Side-chain replacements in a minibinder against a Calditrichales histidine kinase

An isoleucine, set between two leucines on a β-strand, is the landmark of this site on a HAMP domain-containing histidine kinase from Calditrichales. A 92-residue minibinder pairs one of its own strands with that strand and lays two helices across the neighboring sheet. All structures and changes in binding described here are computed, and none is measured.

Target sequence: MSENRVDLKRLILLIKENKDFQANLILDEGCVLETADAKPLIKVINYLINYLNQLSEQPVEISLDLRSSDYLLNLMVYTAAAELPAPSGEVENILKSYNASMEKIHESGKYIQFKVSFAR

Starting binder: SEEAALRELKGKSFVFEVNGRRFDVPLETRKDKRKFYRAFAEALEKQGLRFEDFGFDYDKIMREVGPEKYEAILEALRRFLEENPSLYERDR

This is the structural model for those sequences.
């Protein structure tokens, strides 16, 4: 049971290696979640990346920031495209099981971003 | 200030990837932290931005600078790392 830890940097790198998309990354060390099952989180992150990847030929800009009270995962694409329909509400429910919340930000003509904050 | 930035980099390590080129950047020594801080600050300043306004806040930088400036900042850091191989380890 001591193996209930997920390293977010390694998880993002695993997704990048197993998924054919362009990305730029800046990923802090030390963003560790206490969870026995990362599979739902992997599905959520893949879903959000697919959502963004449909909107631009530009790379997905990914950052992971180790902050004093949370880990902040940013998934963003610079695009002038109109956004797709909002992600399923199930995404937010799944994230709550990781003590996380999500904010979607659309700056019209500039970017679409998901900010996922994992409380620590 | 440089001293404040070095304190912010204490214990900080990260993975950086631009255009498929990946760097593991441990920043274990004060000398390495100083080199990285100066390169990061210079990359911002070349885009007309002040390090004091952004620090190492990736979210703020990504959102506020726009695609052209953000890509230029990332490219400047990539070039700096390639010129300073002692600062990084191979990916994985």
């Amino acid at each position: 049971m001591s193996e209930n830890r997920v390293d977010l940097k390694r998880l993002i790198l695993l997704i990048k290696e197993n998924k054919d998309f362009q990305a730029n990354l800046i990923l802090d060390e030390g963003c560790v979640l206490e969870t026995a099952d990362a599979k739902p989180l992997i599905k959520v992150i893949n879903y959000l990346i697919n959502y963004l990847n449909q909107l631009s030929e530009q790379p997905v800009e990914i950052s992971l920031d180790l902050r004093s009270s949370d880990y902040l995962l940013n998934l963003m694409v610079y695009t002038a495209a109109a956004e797709l329909p909002a992600p399923s509400g199930e995404v937010e429910n799944i994230l709550k099981s990781y003590n996380a919340s999500m904010e979607k930000i659309h700056e019209s003509g500039k970017y679409i971003q998901f900010k996922v904050s994992f409380a620590r | 200030s440089e001293e404040a930035a070095l304190r912010e980099l204490k214990g900080k390590s990260f993975v950086f990837e631009v255009n498929g080129r990946r760097f593991d950047v441990p920043l274990e020594t004060r000398k390495d932290k100083r080199k990285f801080y100066r390169a990061f600050a210079e990359a911002l300043e070349k885009q007309g931005l002040r390090f004091e306004d952004f620090g190492f806040d990736y979210d703020k930088i990504m959102r506020e600078v726009g695609p052209e400036k953000y890509e230029a900042i990332l490219e400047a850091l990539r070039r700096f790392l390639e010129e300073n191989p002692s600062l990084y380890e191979r990916d994985r």

Each mutant is made from, and compared with, the best design so far, called the parent.

1. Computed for V15W + D59E + Y70M: far weaker binding to the target. In the parent, Val15 rests against target Lys9 and Leu13, Asp59 forms a salt bridge with target Lys115, and Tyr70 lies on target Glu61 and Tyr78. The mutant cannot be placed reliably. Crowding by tryptophan and loss of the ring at 70 are both plausible causes.

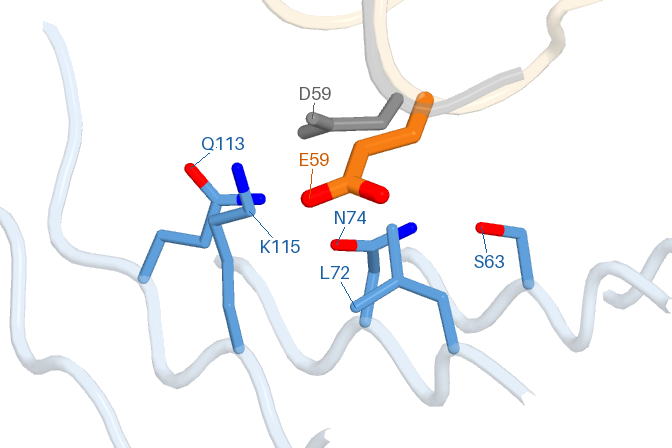
D59E near target Asn74, Gln113 and Lys115, overlaid on the parent's pose, with the old side chain gray, the new one orange and target residues blue. Each close-up shows one of several predicted models, with close polar atoms joined by dashes; the text counts only contacts that most of the models share.

2. For V15Y + Y70L, predicted binding is far weaker than the parent's, again without a dependable pose. Binder Val15 also pairs its backbone with target Leu27, so a bulky substitute could disturb the joined strands. Leucine at 70 lacks the flat face that tyrosine offers the target.

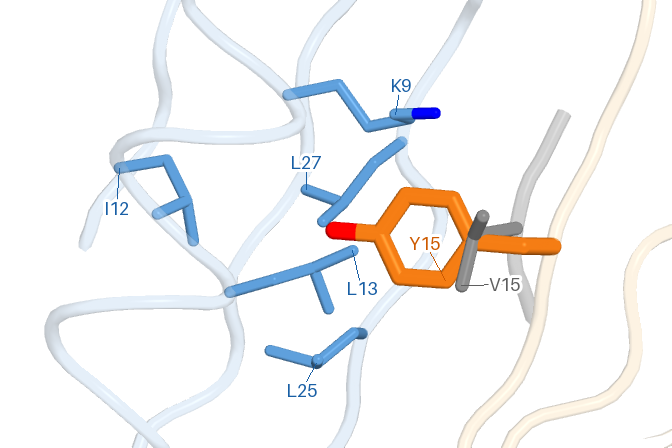
V15Y near target Lys9, Leu13 and Leu27, overlaid on the parent's pose.

3. Compared with the parent, N19Y + D57K + Y58K produces looser predicted binding. Binder Tyr19 keeps the backbone hydrogen bond to target Asn24, and Lys57 removes a like-charge approach to target Asp65. Binder Lys58 forms salt bridges with target Asp28 and Asp65 but covers less surface than tyrosine. Meanwhile, binder Lys12 loses its bridge to target Asp65, and binder Asp59 its hydrogen bond to target Gln113. The new charge pairs apparently do not repay these losses.

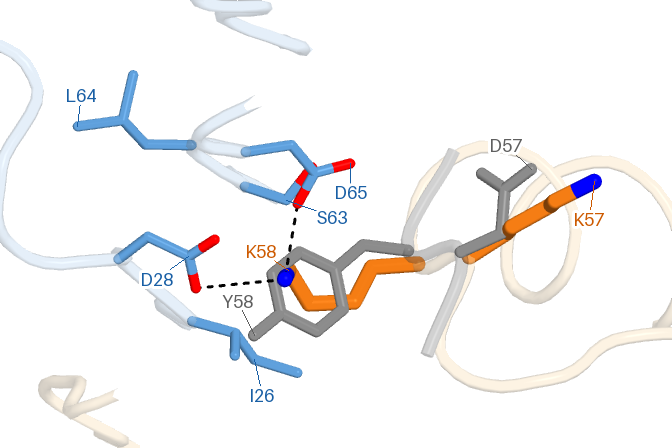
Y58K and D57K beside target Ile26, Asp28, Ser63 and Asp65.

4. In the F14L + R63F + Y70V mutant, the modelled interaction is greatly weakened, and no trustworthy pose emerges. The parent's Phe14 only grazes the target, whereas its Arg63 lies against target Tyr111 and Gln113. Tyr70 again gives way to a nonaromatic residue, a recurring suspect that is never changed alone.

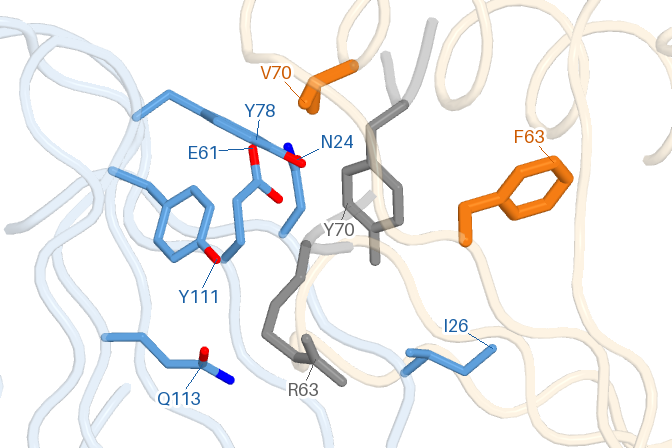
R63F and Y70V near target Glu61, Tyr78, Tyr111 and Gln113, overlaid on the parent's pose.

5. With F14Q + E71R, the complex is predicted to hold about as well as before. Binder Gln14 hydrogen-bonds to target Asp28. Binder Arg71 turns a like-charge approach to target Glu61 into a salt bridge, and trades a hydrogen bond with target Asn24 for one with Gln58. These exposed polar bonds may gain little over bonds to water, and the parent stays.

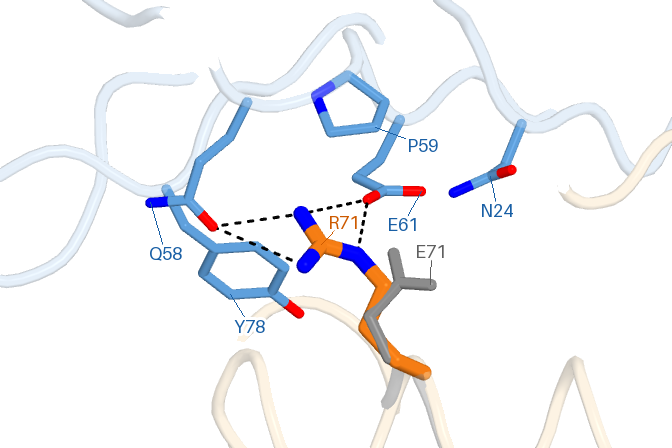
E71R among target Asn24, Gln58 and Glu61.

6. Computed for Y58F + R63M: weaker binding. Without its hydroxyl, binder residue 58 loses the hydrogen bond to target Asp28 and touches only target Ile26. Binder Met63 still meets target Tyr111 and Gln113, and no longer brings a positive charge near target Lys115. Either replacement could be responsible.

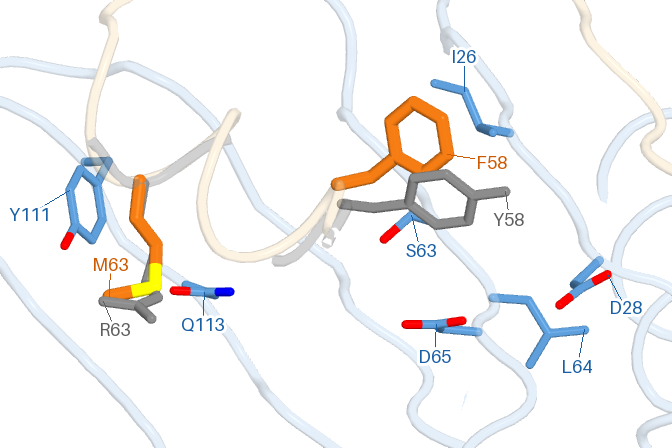
Y58F and R63M with target Ile26, Asp28, Tyr111 and Gln113.

7. For F16Y + Y58F + M62R, predicted binding is stronger than the parent's, and this mutant becomes the new parent. Binder Tyr16 and Phe58 both rest on target Ile26. Binder Arg62 retains methionine's contacts with target Glu61 and Met76 and its backbone hydrogen bond to Tyr78, while adding a hydrogen bond to target Ser63. A long chain with a polar tip plausibly suits this mixed surface, although its contribution is not isolated. Y58F is evidently tolerable in this company.

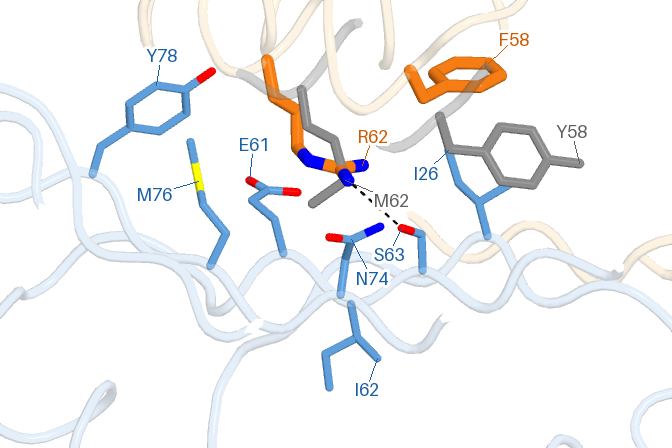
M62R and Y58F with target Ile26, Glu61, Ser63, Met76 and Tyr78.

8. Relative to the new parent, K12E + Y16W produces far looser predicted binding, with no reliable pose. Glutamate at 12 puts a negative charge where lysine formed a salt bridge with target Asp28. Tryptophan at 16 may also be too large for the space over target Ile26.

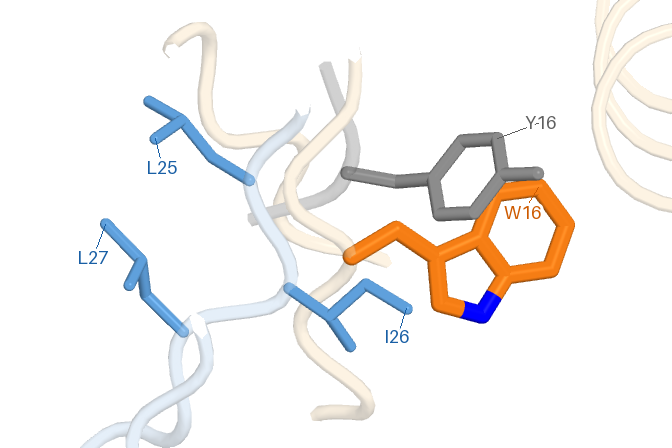
Y16W near target Leu25, Ile26 and Leu27, overlaid on the parent's pose.

9. In the S13V + F14L mutant, the modelled interaction is weakened. The backbone hydrogen bond between binder residue 13 and target Glu29 disappears, as does that from binder Asn19 to target Asn24. Binder Val13 and Leu14 only brush the target. The strand pairing seems to loosen at both ends.

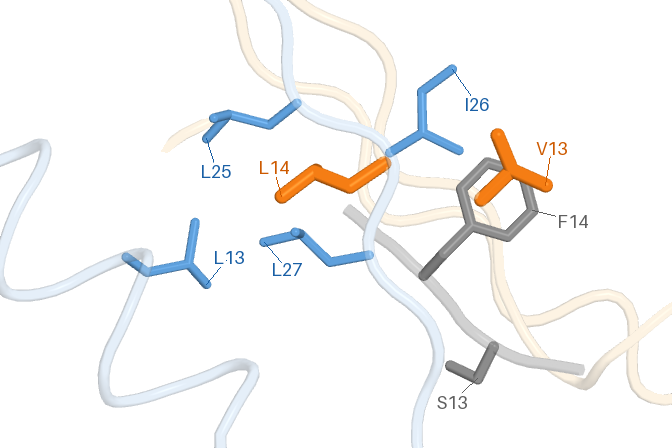
S13V and F14L near target Leu25, Ile26 and Leu27, with the parent overlaid on the mutant's pose.

10. Owing to F14I + R63N + L74V, the complex is predicted to weaken greatly. Binder Ile14 remains marginal to the interface and Asn63 still touches target Tyr111, but the shorter Val74 loses leucine's contact with target Asn24. So small a change in contacts hardly explains the size of the decline.

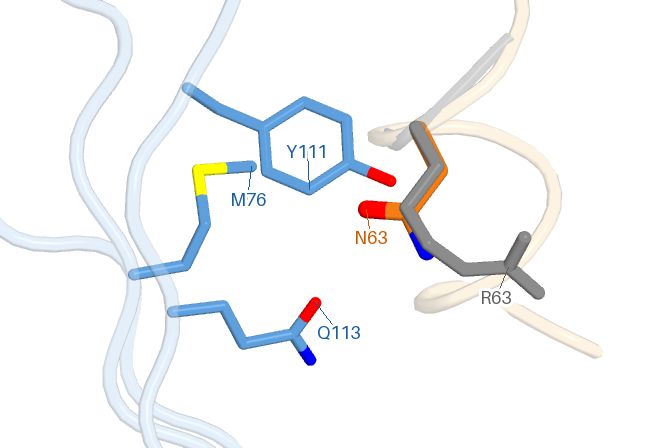
R63N beside target Met76, Tyr111 and Gln113.

11. Computed for F14E + E17K + R63H: far weaker binding, without a credible pose. Binder Glu14 would sit near the acidic target Asp28. Lys17 reverses the charge of a binder residue that pairs with target Leu25 and, in the starting design, bridges to target Lys16. Repulsion is plausible at both places, while His63 shortens the side chain facing target Tyr111.

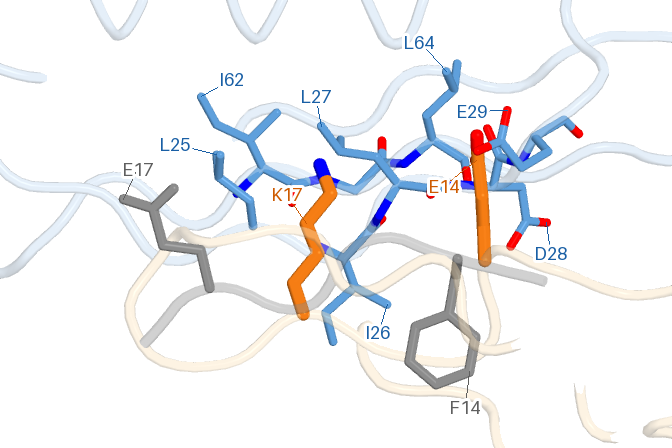
E17K and F14E along target Leu25 to Glu29, overlaid on the parent's pose.

12. For S13N + E17S, predicted binding falls below the parent's. Binder Asn13 still hydrogen-bonds to target Glu29, but no longer backbone to backbone. Binder Ser17 loses both the backbone pairing and the packing with target Leu25. As in mutant 9, frayed strand pairing is a likely explanation.

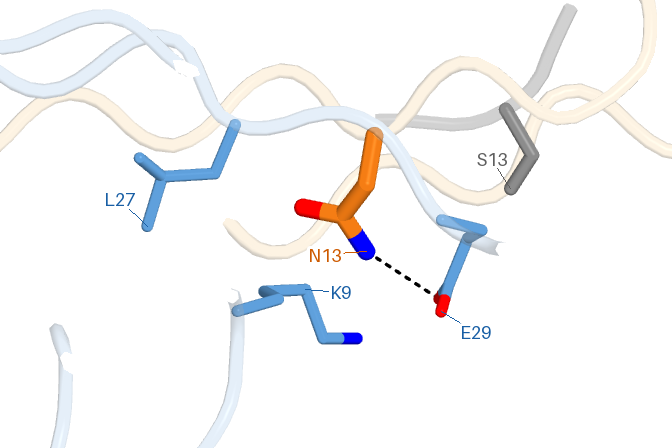
S13N with target Lys9, Leu27 and Glu29.

13. Compared with the parent, F14H + F58W produces roughly equivalent predicted binding and is not carried forward. Binder His14 hydrogen-bonds to target Asp28, as glutamine did, and Trp58 rests on target Ile26, as phenylalanine does. The larger ring is accommodated but finds no further partner.

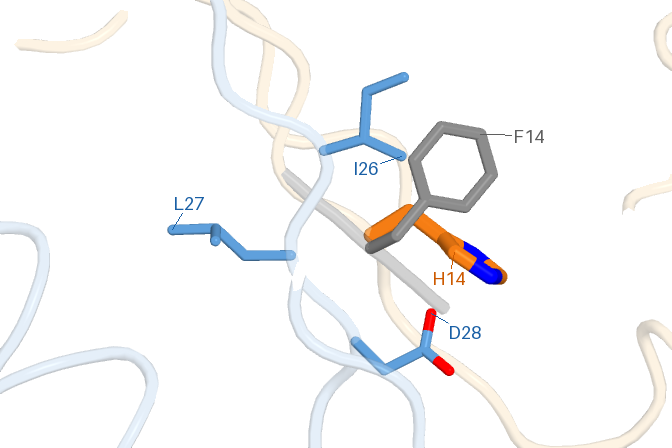
F14H beside target Ile26, Leu27 and Asp28.

14. In the E28K + E64K mutant, the modelled interaction is strengthened, and both replacements are kept. Neither binder glutamate had a steady target contact. Binder Lys64 and its neighbor Arg63 now make hydrogen bonds involving backbone atoms with target Lys110, while binder Lys28 remains clear of the target. Added positive charge may also complement the site's acidic residues from a distance.

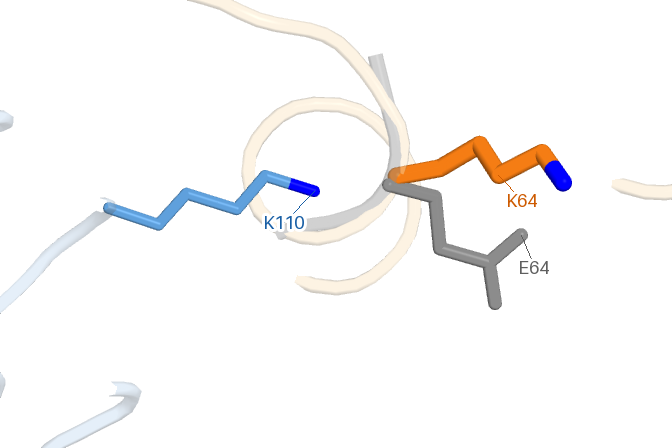
E64K beside target Lys110.

15. Owing to P26R + K33R, the complex is predicted to strengthen, giving a new parent. Binder Arg26, in a loop, just reaches target Glu29, and residue 33 makes no lasting target contact before or after. Attraction to that glutamate is possible, but the contacts do not account for the gain.

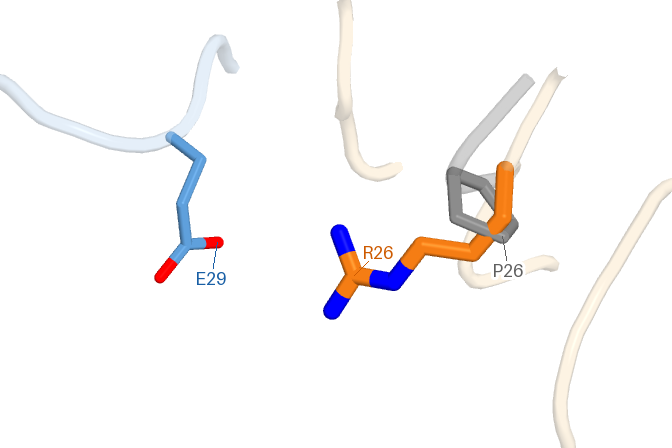
P26R near target Glu29.

16. Computed for S13D + Y70F: essentially unaltered binding, so the parent stays. Binder Asp13 preserves the backbone pairing with target Glu29, which also gains a salt bridge from binder Arg26. Binder Phe70 keeps the packing on target Glu61 and Tyr78, suggesting that the ring matters more than the hydroxyl.

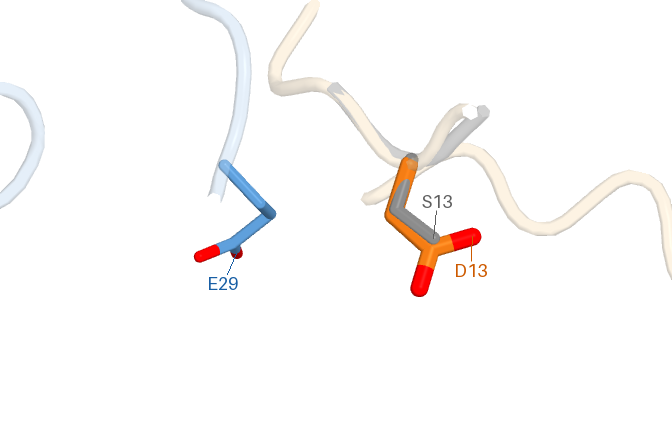
S13D beside target Glu29.

The best design is mutant 15, which carries F16Y + P26R + E28K + K33R + Y58F + M62R + E64K. Its interface is modelled with confidence, and its predicted binding is far stronger than that of the starting binder.

Final binder: SEEAALRELKGKSFVYEVNGRRFDVRLKTRKDRRKFYRAFAEALEKQGLRFEDFGFDFDKIRRKVGPEKYEAILEALRRFLEENPSLYERDR

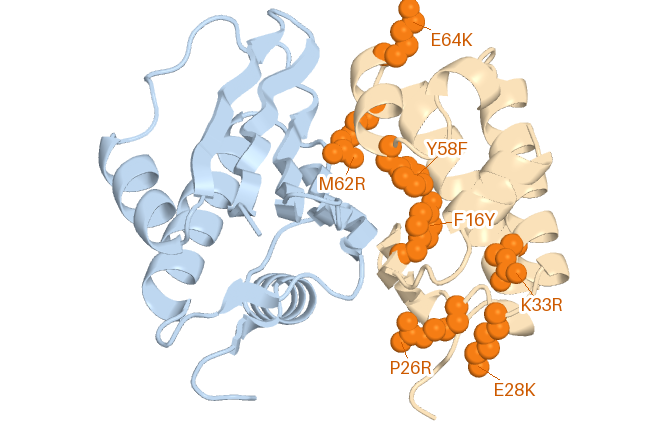
The final complex, with the target pale blue, the binder pale orange and side chains that differ from the start as orange spheres.

The predictions favor a binder whose residues 13, 15 and 17 pair backbones with target Glu29, Leu27 and Leu25. Serine or aspartate suits 13, a compact valine suits 15, and glutamate at 17 complements target Lys16. Binder Lys12 and Arg22 add salt bridges to target Asp28 and Glu17. Aromatic rings are favored at 16 and 58, over target Ile26, and at 70, against target Glu61 and Tyr78. Long basic side chains at 62 to 64 serve the surface from target Ser63 to Lys110 and Tyr111, and extra positive charge at 26 and 28 accompanies predicted gains.

Because every replacement came with others, the cautions are inferences. The predictions argue against large rings at 15, tryptophan at 16, charge reversal at 12 or 17, aliphatic or acidic residues at 14, loss of Arg63, shortening of Leu74 and a nonaromatic residue at 70. A new salt bridge does not by itself ensure better predicted binding, and the favored designs keep both the paired strands and the aromatic packing intact.